Mutating a minibinder against a RES domain-containing protein

The target was a RES domain-containing protein from Burkholderiaceae.

Target sequence: MPKQLEESVPSAEKILLALGCRTYTYELDTEFIRASYDAKYVKTASPFKAHRFGPPLEFVKNDGTLEFNWLYMATNALVAVWESQLVVNNRGAGNGYHITRKAIESGVIARIRVNRSLSLWNLGEDHCSRLGIHDIVSSRDHESCQWLGYRIRQAMLSIDARSRPDGFVYPSRRVKGLPALAIADWAVVDLFANAEVVIEPLVHSDIHAYLSADPLLTNPPEVDAPRLVV

Starting binder sequence: MNVLEEAVARYKAAGKDRYDFILDFDGDSYLVTVSPEGGSYLFEAKYADVGDDDDIDSYLARFRQDPSDPDAQDRFLSRLQ

All structures and mutational effects described here were predicted by computation, and none was determined by experiment.

1. Variant E6→S/I22→L/I56→V/F63→L showed a large loss in predicted affinity. In the starting binder, E6 in the first helix lay against target L228, and I22 in the first strand paired its backbone with target P226 and L228. Loop residue I56 touched target H142, and F63 met target G64. The variant could not be placed reliably, so no single mutation could be blamed. The starting binder remained the working design.

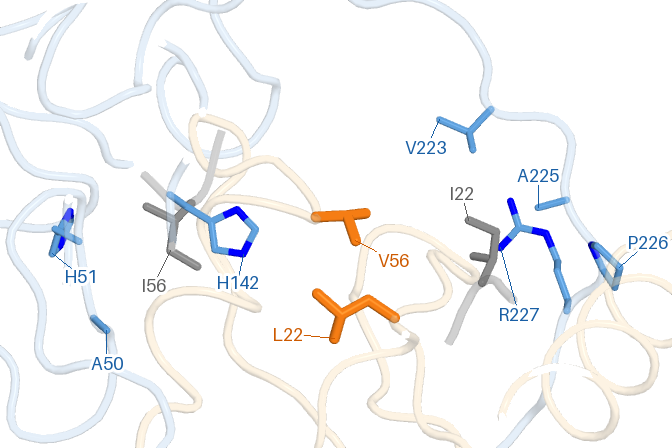
I22→L and I56→V are overlaid on the earlier pose near target P226, R227 and H142, with old side chains gray, new ones orange and target residues blue. Each close-up shows one of several predicted models, with close polar atoms joined by dashes; only those that persist from model to model count as bonds in the text.

2. The predicted effect of D52→Q alone was improved engagement of the target. In the binder's second helix, D52 had formed a salt bridge with target R91. Glutamine instead made a backbone hydrogen bond with R91 and rested against target V223, while its neighbors G51 and D53 gained hydrogen bonds to target R91 and N89. A longer, neutral side chain probably let this segment seat better, outweighing lost salt bridges here and between binder D57 and target R52. This variant became the working design.

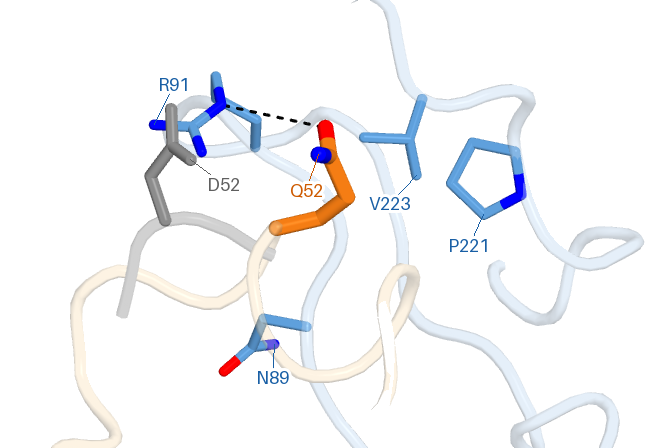
D52→Q is shown with target N89, R91, P221 and V223.

3. In the presence of V3→F/Y47→N/A61→P/F63→Y, modelled binding appeared greatly diminished. V3 had touched target L228 and V230, but phenylalanine kept only V230. In the third strand, Y47 had leaned on target Y37 and K102, a contact the small asparagine did not sustain. Y63 lost target G64, and P61, like the alanine before it, only grazed target F48. Reduced nonpolar packing was a plausible cause, and the mutations were discarded.

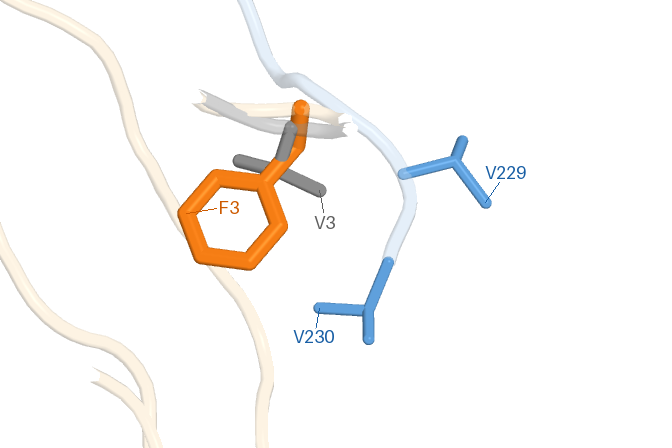
V3→F is shown beside target V229 and V230, with the old binder overlaid on the new pose.

4. Carrying I22→V/S29→E/V50→Q/R75→I, the binder was predicted to attach more firmly. V22 preserved the strand pairing, although it no longer touched target A225. In the second strand, S29 had scarcely reached target R227, whereas glutamate formed a salt bridge with it. Q50 traded valine's contact with target V88 for hydrogen bonds to target Y37 and the Q85 backbone. In the third helix, I75 met target D63, where arginine had lacked a steady partner. The new polar contacts may have helped, but their contributions were not separated. All four mutations were carried forward.

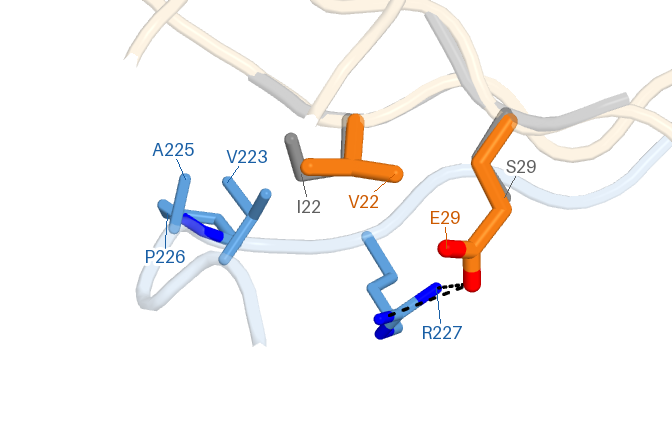
I22→V and S29→E are shown with target V223, A225, P226 and R227.

5. Variant D20→G/D49→N/D55→S/S58→A suffered a steep drop in computed affinity and had no dependable pose. D49 and D55 had formed salt bridges with target R101 and R173, respectively, and S58 had hydrogen-bonded to target Q85. D20 had only brushed target P226. Removing acids and a hydroxyl from a basic, polar site probably cost too much, and the working design was kept.

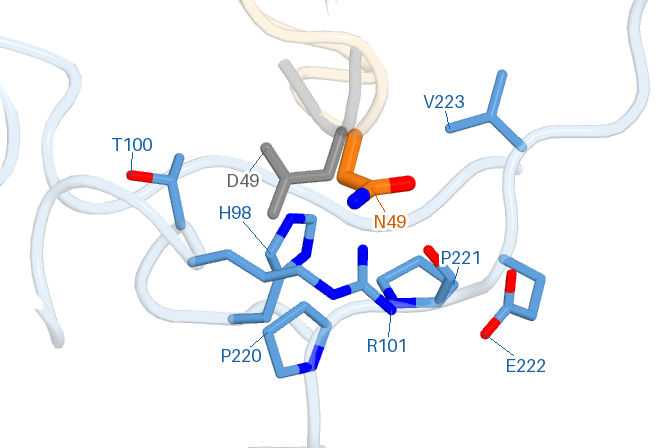
D49→N is overlaid on the earlier pose near target H98, T100 and R101.

6. With D24→E/F25→Y/E37→N, predicted engagement improved over the working design. D24 already paired its backbone with target L228 and V230. Glutamate kept that pairing, and its longer side chain also made a salt bridge with target R227, a likely though unisolated benefit. Y25 lay on target V230 as phenylalanine had, while N37 largely withdrew from target L57. Elsewhere, binder D53 and Q65 gained backbone bonds to target N89 and N62, and I75 lost its hold on target D63. This variant became the working design.

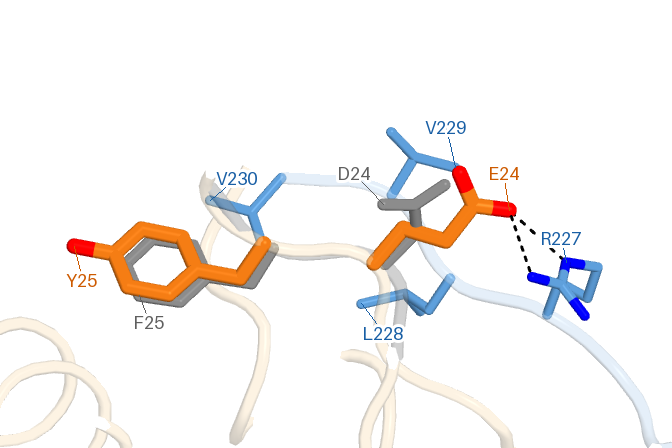
D24→E and F25→Y are shown along target R227, L228, V229 and V230.

7. In the presence of D49→A/Q52→F/D55→N, computed binding appeared much weaker. A49 kept a backbone bond to target H98 but lost the salt bridge with target R101. F52 touched target V223 without glutamine's backbone bond to target R91. N55 held target R173 through a backbone bond alone, lacking the charge for a salt bridge. The result again suggested that this region needed its acids, although the change at position 52 could also have contributed. Nothing was carried forward.

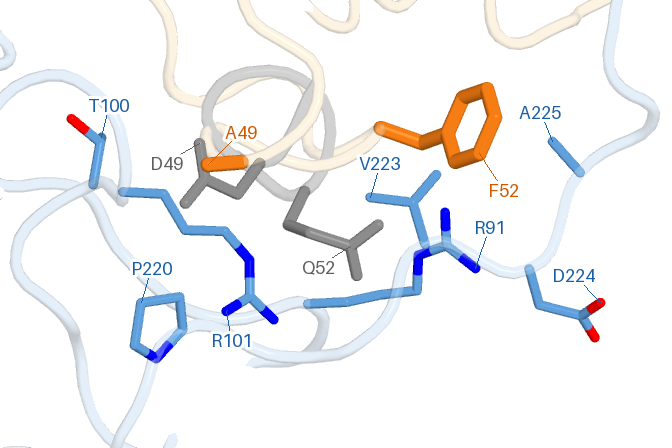
D49→A and Q52→F are shown with target R91, T100, R101 and V223.

8. Carrying Y25→N/Q50→T/R62→Q, the binder was expected to attach far less firmly. Asparagine lost the aromatic ring's contact with target V230. T50 lay against target V88, as valine once had, and gave up the hydrogen bonds to target Y37 and Q85. In the fourth strand, R62 had rested on target L57 and hydrogen-bonded to target Q146, but glutamine only skimmed them. Each replacement was smaller and probably lacked the necessary reach, and the working design stood.

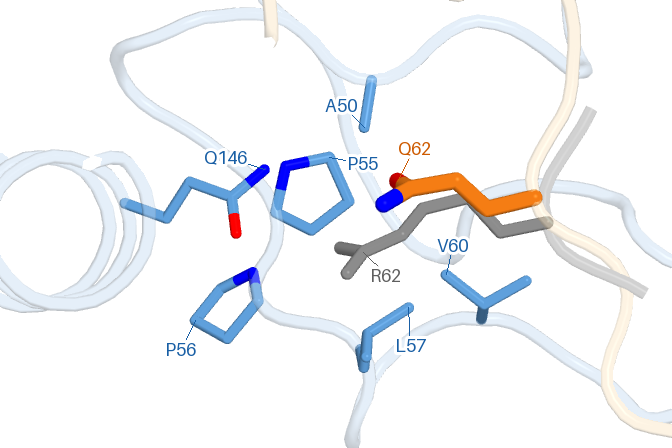
R62→Q is shown near target L57, V60 and Q146.

9. Variant M1→I/Y25→N/E29→L/Q81→A gave a large predicted loss in affinity, with no reliable placement. M1 and Y25 had covered target L228 and V230, and E29 had paired with target R227, which leucine could not do. Q81 had bonded to target Y41 through its backbone, so the effect of removing its side chain was unclear. Weaker support for the target's C-terminal strand was a possible explanation, and the variant was dropped.

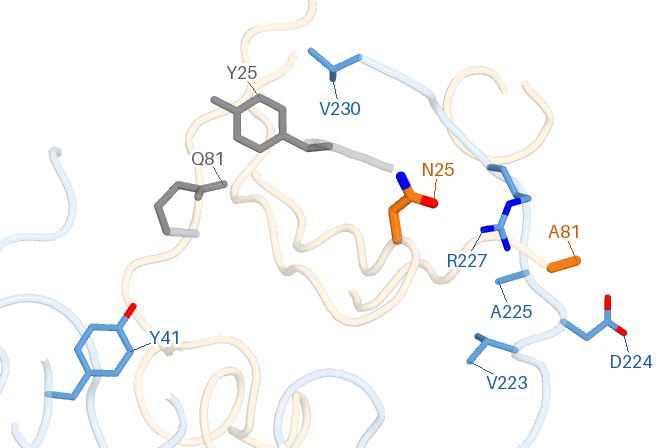
Q81→A and Y25→N are overlaid on the earlier pose with target Y41, R227 and V230.

10. The modelled effect of E24→R/D53→E/Q81→F was sharply reduced engagement. R24 maintained the strand pairing but put a positive charge where glutamate had bridged to target R227. E53 found target R140 while abandoning aspartate's contacts with target V88, N89 and R174, suggesting that length mattered as well as charge in this loop. F81 bonded through its backbone to target S46 instead of Y41. The working design was unchanged.

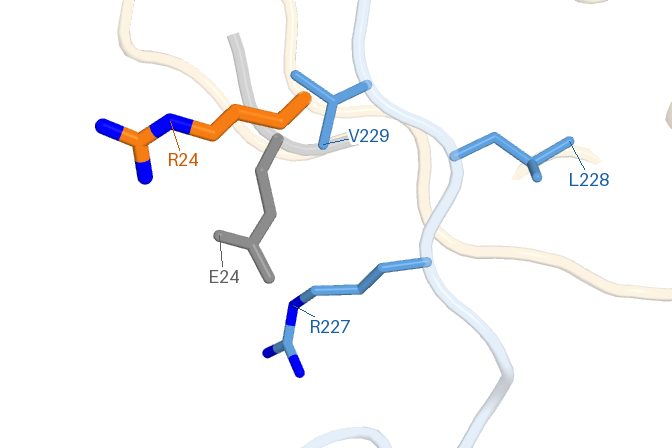
E24→R is shown with target R227, L228 and V229.

11. In the presence of E24→D/L42→I/D55→E, predicted binding appeared diminished. Returning to aspartate at position 24 lost both the target R227 salt bridge and the backbone pairing. I42 touched target L57 just as leucine had. E55 retained target R173 but lost aspartate's contacts with target R140, H142 and R174. Every charge was conserved, so the loss pointed to side-chain geometry. These mutations were not kept.

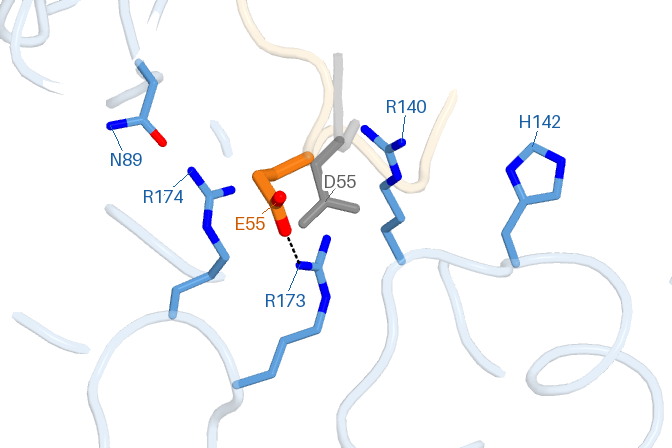
D55→E is shown among target R140, H142, R173 and R174.

12. Carrying D20→F/L42→F/Y47→W/A48→F, the binder was predicted to hold much less firmly, and its position was uncertain. L42 had fitted against target L57, Y47 against target Y37 and K102, and A48 against target V223, while D20 was peripheral. Larger rings may have crowded the interface or disturbed the fold, but there were no trustworthy contacts to confirm either. The variant was set aside.

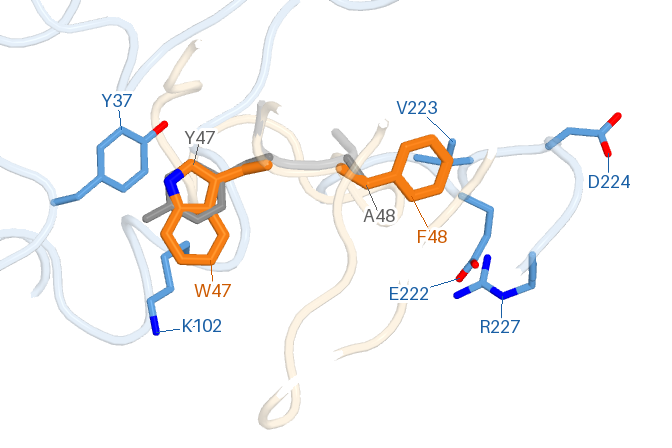
Y47→W and A48→F are overlaid on the earlier pose near target Y37, K102 and V223.

13. Variant Q52→D/R62→I/Q65→Y showed a major loss in computed affinity. The restored aspartate touched target N90 and R91 but lacked the backbone bond to R91, and binder D53 lost its backbone pairing with target N89. This agreed with the earlier preference for glutamine. I62 exchanged target L57 and Q146 for V60, and Y65 lost the backbone bond to target N62. The working design was retained.

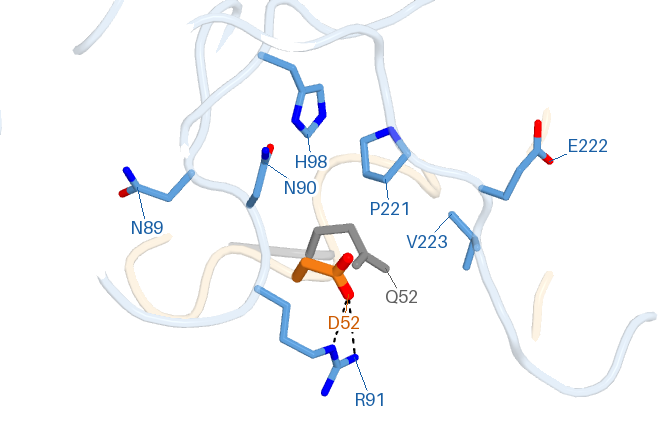
Q52→D is shown with target N89, N90, R91 and P221.

14. With E29→Q/Y59→T/F63→Y/I75→E, predicted engagement fell far below that of the working design, and no credible pose emerged. Q29 removed the charge that had paired with target R227. Y59 had made a backbone bond to target A50, and F63 had rested on target D63. E75 introduced an acid near that same aspartate, which isoleucine had only grazed. Poorer charge matching may have contributed, and none of the mutations was adopted.

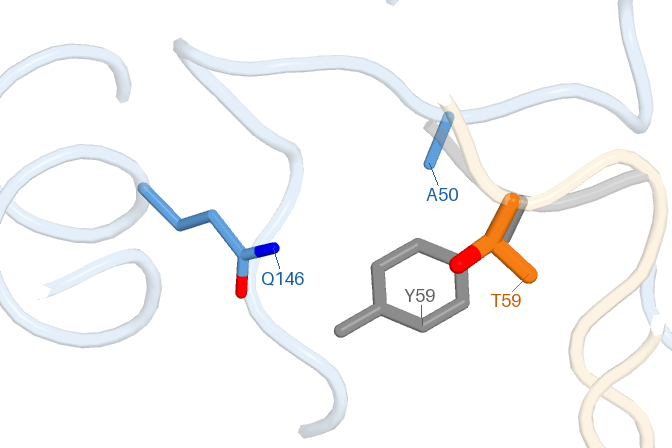
Y59→T is overlaid on the earlier pose with target A50 and Q146.

15. In the presence of E24→N/Q50→N/R62→E/R64→Y, modelled binding appeared severely weakened, again without a reliable pose. The asparagines shortened side chains that had reached target R227, Y37 and Q85, and N24 also lacked a charge. R62 had engaged target L57 and Q146, while R64 had hydrogen-bonded to the backbone of target L57, V60 and N62. Several polar anchors were probably disrupted together, and the working design stayed in place.

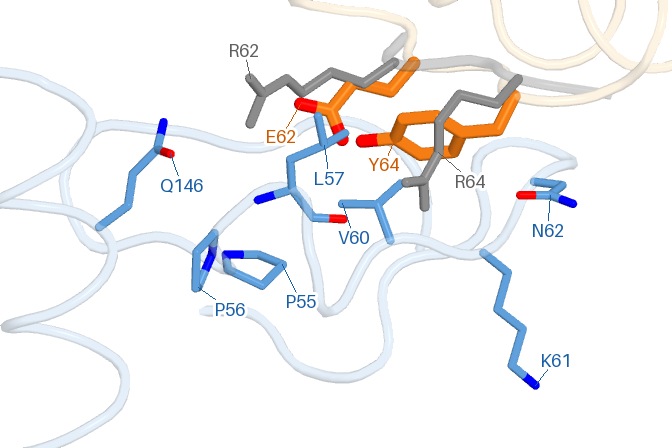
R64→Y and R62→E are overlaid on the earlier pose near target L57, V60, N62 and Q146.

The best design overall was variant 6, carrying I22→V/D24→E/F25→Y/S29→E/E37→N/V50→Q/D52→Q/R75→I. It had a confidently modelled interface and was predicted to bind far better than the starting binder.

Final binder sequence: MNVLEEAVARYKAAGKDRYDFVLEYDGDEYLVTVSPNGGSYLFEAKYADQGQDDDIDSYLARFRQDPSDPDAQDIFLSRLQ

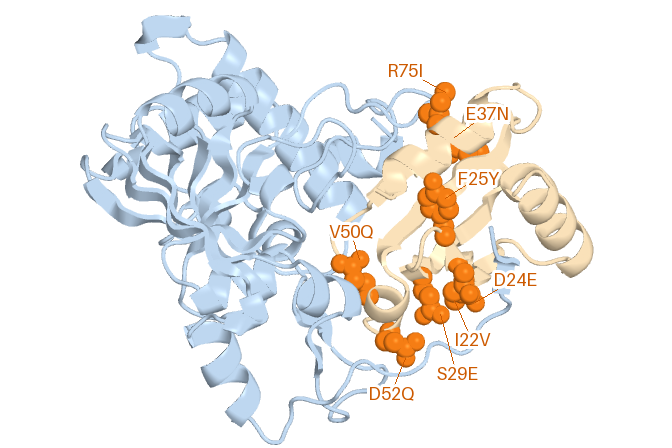
The final complex is shown with the target in pale blue, the binder in pale orange and the side chains that differ from the start as orange spheres.

The predictions favored a binder that paired its first strand with target P226 to V230. Binder F21, L23 and Y25 supplied nonpolar cover for target L228 and V230, while glutamates at 24 and 29 met target R227. In the central segment, the favored residues were aspartates at 49, 53 and 55, facing target R101, R174 and R173, and neutral glutamines at 50 and 52. Binder D57 and S58 added polar contacts with target R52 and Q85, and Y47 lay against target Y37 and K102. Long arginines at 62 and 64 engaged the target surface around L57, N62 and Q146.

The predictions argued against neutralizing the interface acids or altering their length, shrinking Y25, Y47 or R62, and introducing several bulky rings at once. Only D52→Q was tested alone, so the other preferences remained inferences from combined mutations and their contacts.